Interface edits to a nanobody designed against a bacterial acylphosphatase

Target, bacterial acylphosphatase: MEMYQSHLIVSGRVQGVFYRASCQDVAVKYGLNGWVKNLSTGDVEVLVQGEKEQIEKLIEWCKKGPPNAKVSDVKIEWQEMSEEINGFSVR

Starting nanobody, numbered sequentially along the chain: EVQLVESGGGLVQPGGSLRLSCVGSGRTFSDLAHGWYRQAPGQEPEFLARIYNPTYTIYADSVKGRFTISRDLAKSTVYLQMDYLKPEDTAVYYCNALDDDVITLAWGQGTQVTVSS

The predicted pose of the binder on its target:
Amino acid sequence: MEMYQSHLIVSGRVQGVFYRASCQDVAVKYGLNGWVKNLSTGDVEVLVQGEKEQIEKLIEWCKKGPPNAKVSDVKIEWQEMSEEINGFSVR
Amino acid sequence: EVQLVESGGGLVQPGGSLRLSCVGSGRTFSDLAHGWYRQAPGQEPEFLARIYNPTYTIYADSVKGRFTISRDLAKSTVYLQMDYLKPEDTAVYYCNALDDDVITLAWGQGTQVTVSS
């Protein structure tokens, strides 16, 4: 089982709409590790580790977000694995 | 200040059903997200389901298709309908509430569910 890592920057109306909380719930559902946080720019940043197919499912979810979000862009960067993270947290 | 009180737990046979209730008080109930968790002795809490703004729901894979979260805003109550219960579902069930800054504002005291012949 091969582990992958992806770094996402989510833009739009994505703060104050339960984006981080729902992202964590979806990540946990897919068995993914990492974190999600709000940036001072108004964007949401995600670092996610796990099986590639499951990461791709999270990315597809991130393009829509929860109902009150209006996602305008998701910048995706696949990276080499950094130190393995246990669990998926909100920062 | 937010307070939550669970009820509806009990003893049920395998294959049976229960509906848990979580009654909230304090801060405006509709502004919060509400979740259900369970914890068996010696284990970490397990996320089961969360409901956001009135119909958006997320379920853990372990309970999808068997459990249904719902909410009655007029009664400030969130529900967990549990069907096709298995002995592995035996645990203390907790509800919580969190705000849009992902701060957990309250946990209930818990309600015991026991699935046994």

All structures and binding outcomes here were computed, with designs judged on their predicted interfaces rather than by measurement.

The first round combined D31F and Y52I. In CDR1, Asp31 grazed the target's Phe18. In CDR2, Tyr52 lay against the target's Phe18, Ala21 and Ser22, hydrogen-bonding to the backbone of the last two and to Asp25. Predicted affinity fell sharply from the baseline, the best design so far, and no reliable pose emerged. Isoleucine cannot form those side-chain hydrogen bonds, a plausible cause, although D31F may have contributed.

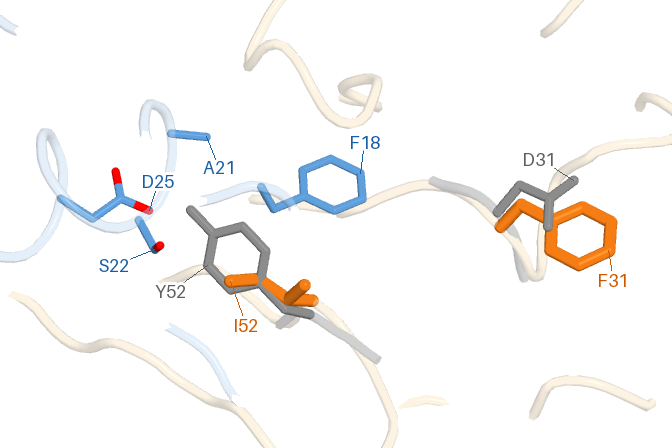
Y52I and D31F on the baseline pose, with old side chains gray, new ones orange, and target Phe18, Ala21, Ser22 and Asp25 blue. Here and below, any dashes link polar atoms that lie close in one sampled model; the discussion ignores those that don't recur across predictions.

Round two paired Y56Q with D100N. Tyr56 in CDR2 hydrogen-bonded to the target's Trp61 and rested on Pro66 and Pro67, while Asp100 in CDR3 touched the target's Gly16 and Phe18. The predicted loss was large, leaving the pose uncertain. Aromatic rings stack well on proline, which glutamine probably could not reproduce.

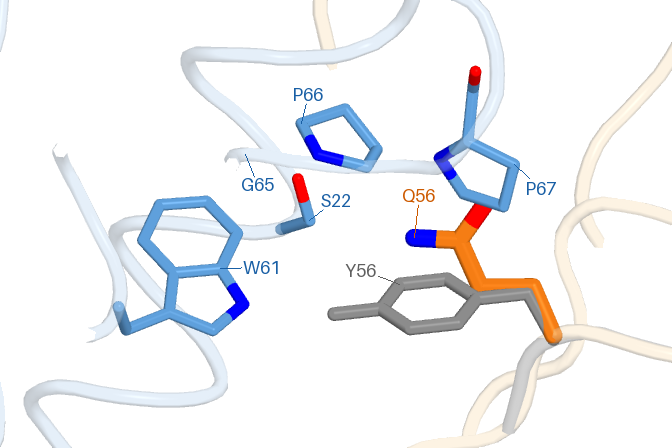
Y56Q on the baseline pose, near target Trp61, Pro66 and Pro67.

R50A and I58L came next, both in CDR2. Arg50 formed a salt bridge with the target's Asp25, and Ile58 lay across the same helix at Ser22, Asp25 and Val26. The calculation strongly disfavored the pair and gave no dependable pose. Alanine lacks the charge, and leucine branches differently, so either could have been responsible.

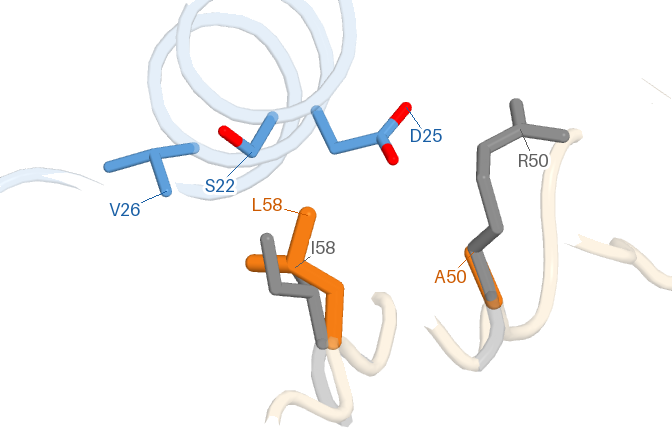
R50A and I58L on the baseline pose, beside target Ser22, Asp25 and Val26.

In round four, Y52F and D100Y replaced the tyrosine bonded to the target helix and the aspartate beside target Gly16 and Phe18. Predicted affinity decreased steeply, and the binder could not be placed with confidence. Phenylalanine lacks only the hydroxyl, suggesting that this group mattered, but the bulkier Tyr100 was an alternative explanation.

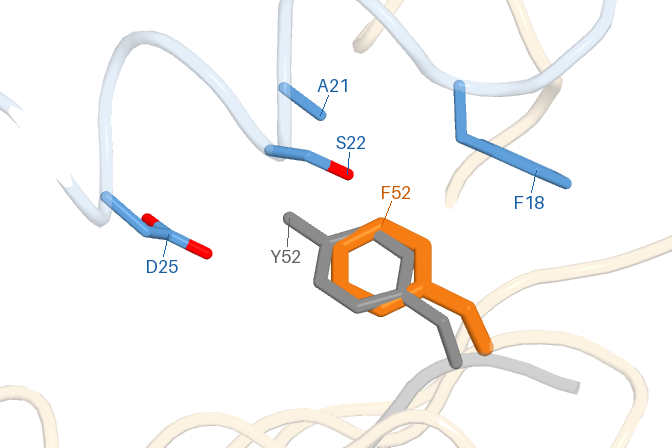
Y52F with target Phe18, Ala21, Ser22 and Asp25.

Round five joined I58L, at the helix contact, to L98A, which shortened a CDR3 leucine resting on target Phe18. Together they were expected to hurt considerably, and no pose was trustworthy. Less hydrophobic cover for Phe18 and a poorer helix fit were both possible causes.

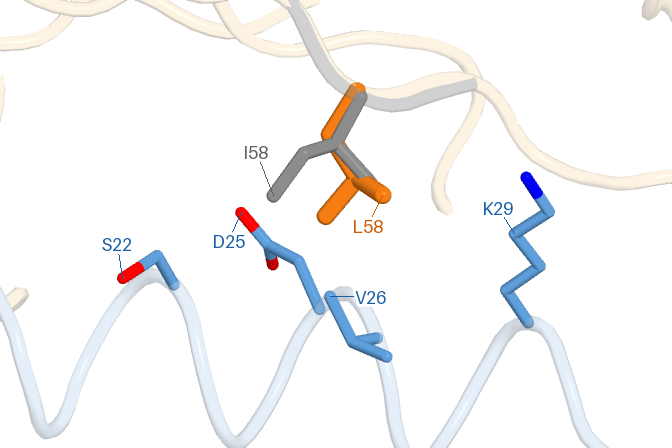
I58L on the baseline pose, near target Ser22, Asp25, Val26 and Lys29.

D31K and D100Q then removed two aspartates bordering target Phe18, the first only marginally in contact. A large predicted loss followed, again without a secure pose. The old contacts offered no clear explanation.

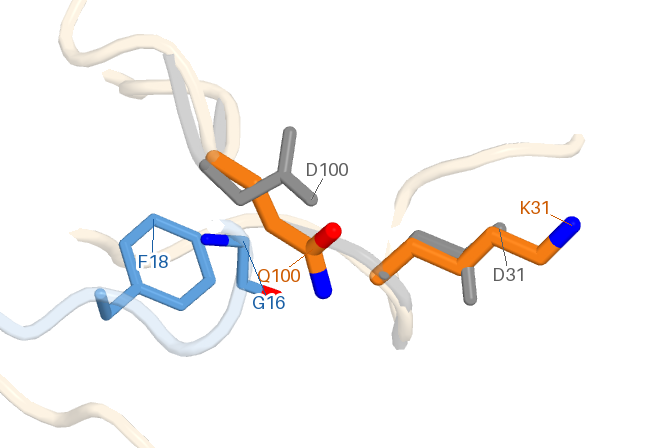
D31K and D100Q with target Gly16 and Phe18.

Round seven tested D31T and L98F, changing the light and the firmer contact that these positions made with target Phe18. Predicted affinity fell, and the pose remained unresolved. A rigid ring at 98 may have fitted poorly, though its effect was not isolated.

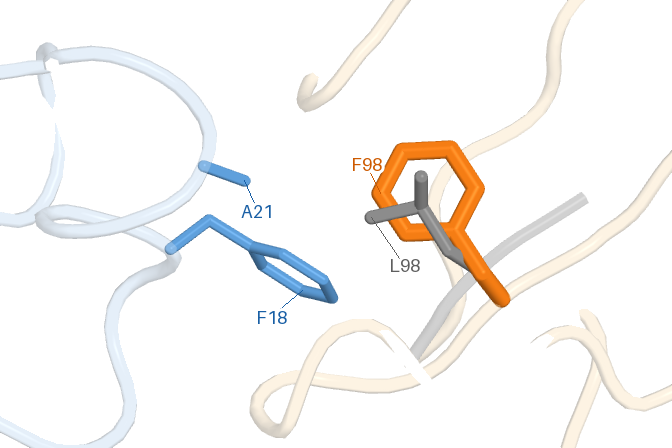
L98F beside target Phe18 and Ala21.

Round eight introduced P54E and L98I. Pro54 in CDR2 had no consistent partner, whereas Leu98 leaned on target Phe18. Predicted affinity rose markedly, and both edits entered the baseline. Glu54 also lacked a stable contact, and Ile98 only brushed target Phe18 and Ala21, so contacts did not explain the gain. Replacing proline might have relaxed the loop.

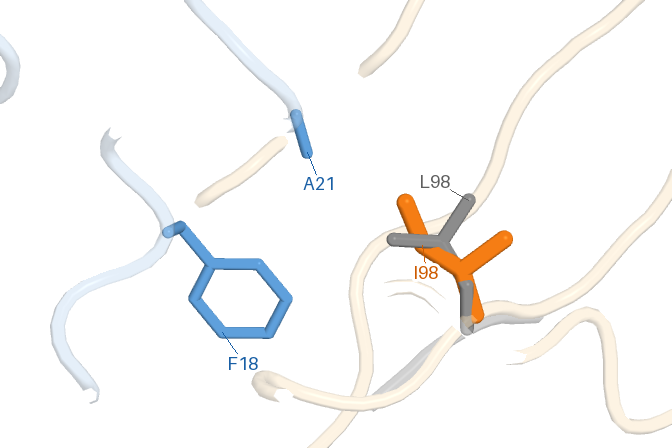
L98I beside target Phe18 and Ala21.

N53D and T55D followed in CDR2, where Asn53 skimmed target Pro67 and Thr55 made no lasting contact. The calculation favored the pair, which was carried forward. Asp53 hydrogen-bonded to target Asn68, while Asp55 stayed free. A carboxylate is a good acceptor for an asparagine amide, so this bond may have contributed.

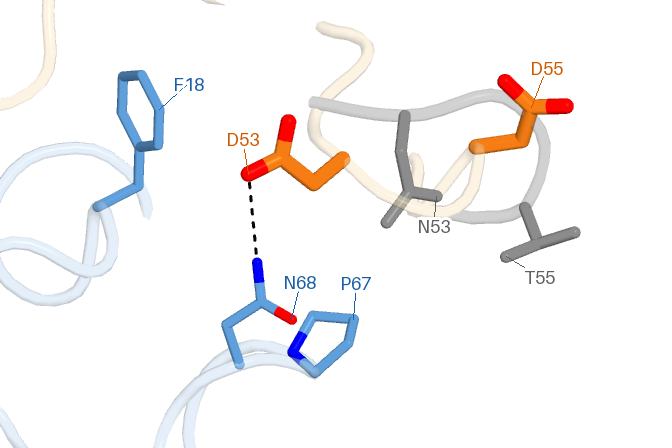
N53D and T55D with target Phe18, Pro67 and Asn68.

In round ten, A33D altered a CDR1 alanine set against target Phe18, and D53S replaced the partner of target Asn68. Predicted affinity dropped substantially. The binder adopted a different pose, with Asp33 salt-bridged to target Lys29 and Ser53 disengaged. A charge against the phenyl ring, together with the lost hydrogen bond, probably undermined the original arrangement.

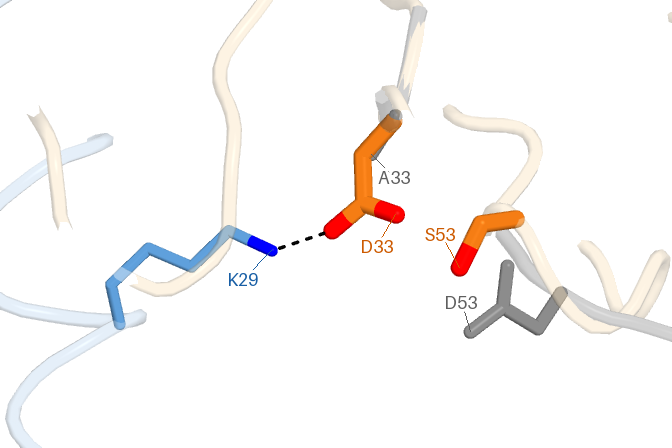
A33D and D53S with target Lys29, the old binder laid onto the new pose.

R50H and I58S next changed the arginine paired with target Asp25 and the isoleucine spanning the helix. The result was a large predicted loss. Both new residues touched and hydrogen-bonded to Asp25, but the salt bridge and the contact with target Val26 disappeared. Binder Phe47 and Asp61 also left target Asp25 and Lys29, and Tyr52 lost its bond to target Ser22. Shorter polar groups apparently could not replace charge and hydrophobic bulk.

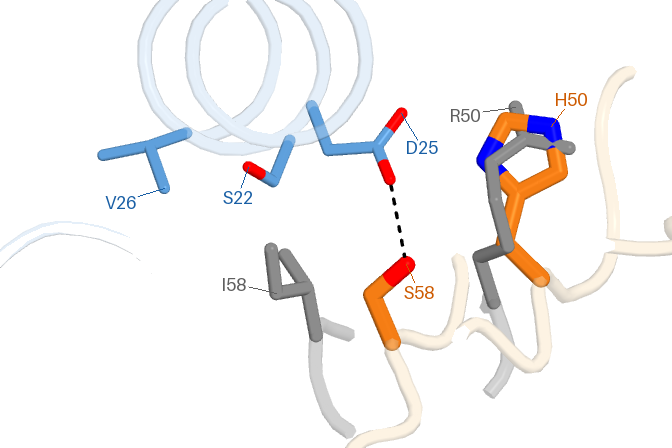
R50H and I58S with target Ser22, Asp25 and Val26.

Round twelve combined E54Y and D99E. Glu54 had by then settled against target Pro67, and Asp99 in CDR3 just reached target Phe18. The variant was heavily disfavored by the calculation. Tyr54 lay on target Asn68 instead, Glu99 remained peripheral, and binder Asp100 gained contacts with target Gly16 and the Phe18 backbone. These shifts did not readily account for so large a decline.

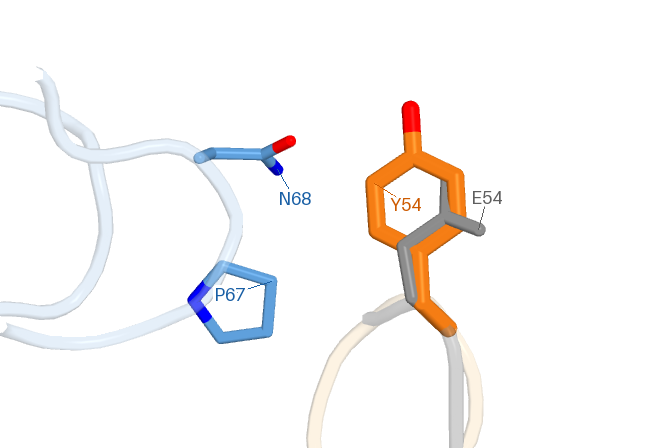
E54Y near target Pro67 and Asn68.

Round thirteen paired R50H with D53I, replacing the polar partners of target Asp25 and Asn68. Predicted affinity decreased greatly. His50 hydrogen-bonded to Asp25, and Ile53 nestled against target Val17, Phe18 and Asn68. Binder Tyr56 and Asp100 gained contacts, but Phe47, Tyr52 and Ile58 each lost one with the helix. The added packing seemingly could not offset the missing salt bridge and Asn68 bond.

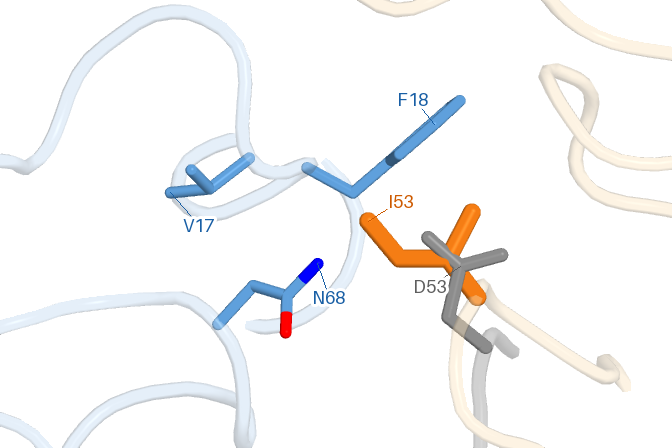
D53I with target Val17, Phe18 and Asn68.

I58L then returned with I98N, changing the isoleucines that covered the target helix and lightly touched target Phe18 and Ala21. The pair was expected to hurt badly and yielded no credible pose. Asparagine may have suited that nonpolar patch poorly. Leu58 had now accompanied three large losses, though never alone.

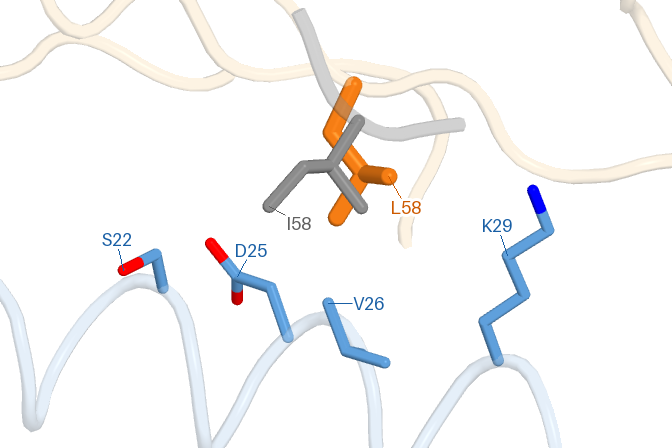
I58L near target Ser22, Asp25, Val26 and Lys29.

Round fifteen made Y59K and D100S. Tyr59 in CDR2 sat at the fringe of target Lys29, and Asp100 rested on target Phe18. Predicted affinity increased, and both edits joined the baseline. Lys59 and Ser100 kept those contacts, while binder Asp101 lost its salt bridge to target Arg20. A small neutral residue may have sat more comfortably beside the ring, but the contacts did not establish a cause.

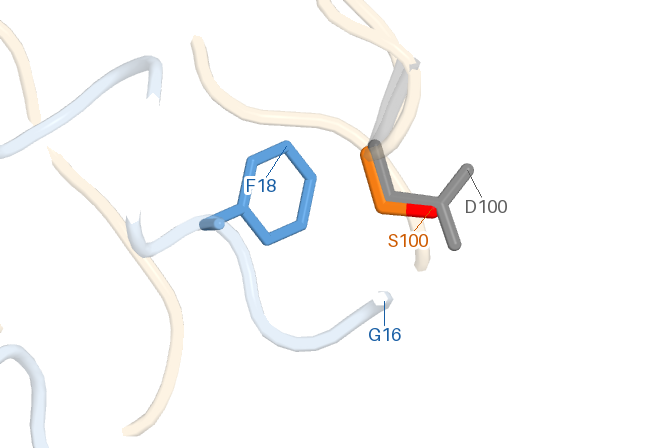
D100S beside target Gly16 and Phe18.

A33M and D99Y enlarged two residues around target Phe18, the alanine packed against it and the aspartate barely in reach. Predicted affinity fell steeply, with no convincing pose. Crowding around the ring was a plausible reason.

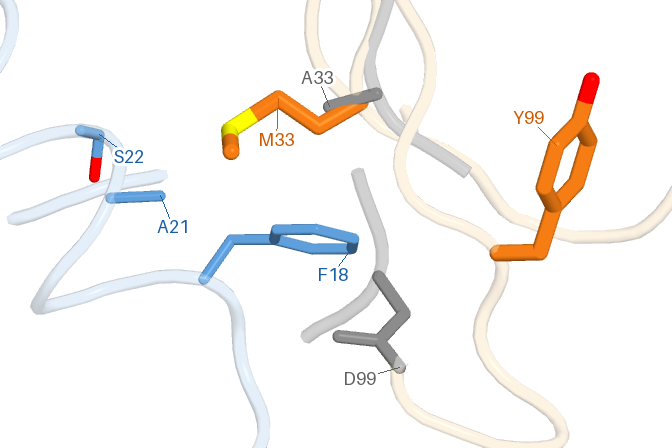
A33M and D99Y on the baseline pose, near target Phe18, Ala21 and Ser22.

Round seventeen brought together Y56V and V102E. Tyr56 engaged target Trp61, Pro66 and Pro67, while Val102 in CDR3 contacted target Arg20, Ala21 and Val90. The outcome was a predicted loss. Glu102 formed a salt bridge with Arg20 and hydrogen bonds to the target backbone from Tyr19 to Ala21, and binder Ile98 and Ser100 gained contacts. However, Glu102 left Val90, and Val56 retained only Pro67. The lost tyrosine interactions and the cost of desolvating glutamate may have outweighed these additions.

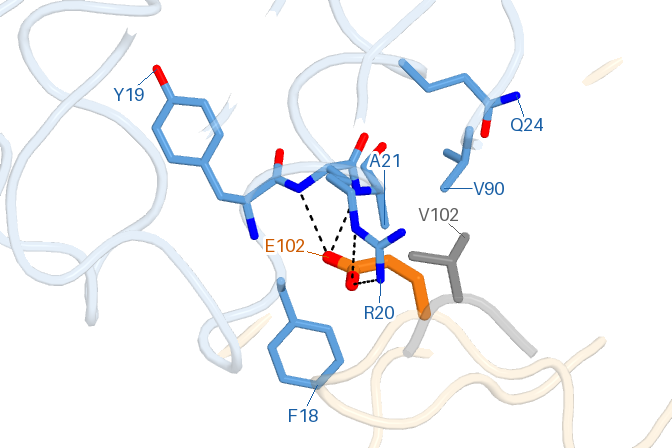
V102E with target Phe18, Tyr19, Arg20, Ala21 and Val90.

The best design overall came from round fifteen and carried N53D, P54E, T55D, Y59K, L98I and D100S. Its modelled interface was confident and its predicted affinity far above that of the starting design.

Final nanobody: EVQLVESGGGLVQPGGSLRLSCVGSGRTFSDLAHGWYRQAPGQEPEFLARIYDEDYTIKADSVKGRFTISRDLAKSTVYLQMDYLKPEDTAVYYCNAIDSDVITLAWGQGTQVTVSS

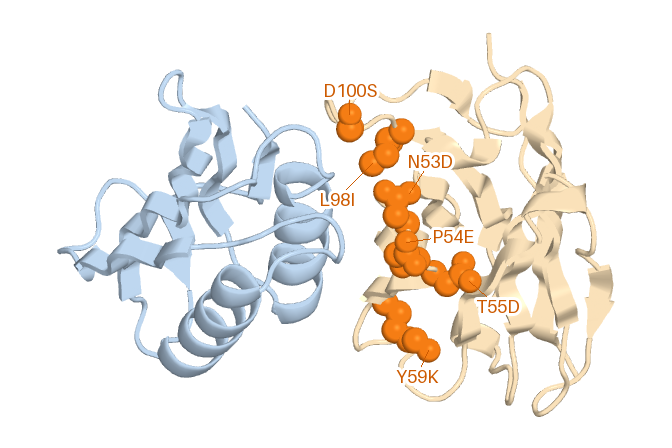
The final complex, with the target pale blue, the binder pale orange and side chains changed from the start as orange spheres.

Because edits always came in pairs, preferences at single positions remained inferences. The predictions favored a binder that held the target helix with a cationic Arg50 on Asp25, a hydrogen-bonding Tyr52 at Ala21, Ser22 and Asp25, and a β-branched Ile58 over Val26, supported by framework Phe47 and Asp61. Beside the helix, they favored aromatic Tyr56 against target Trp61, Pro66 and Pro67, and an acidic stretch at binder positions 53 to 55, with Asp53 bonded to target Asn68. Target Phe18 was best bordered by small or aliphatic residues, namely Ala33, Ile98 and Ser100, while hydrophobic Val102 reached target Val90. The calculations argued against replacing binder residues 50, 52, 56 or 58, placing charge at 33, or adding bulk at 33, 99 or 100 around Phe18. New polar contacts brought no predicted gain when established ones were given up.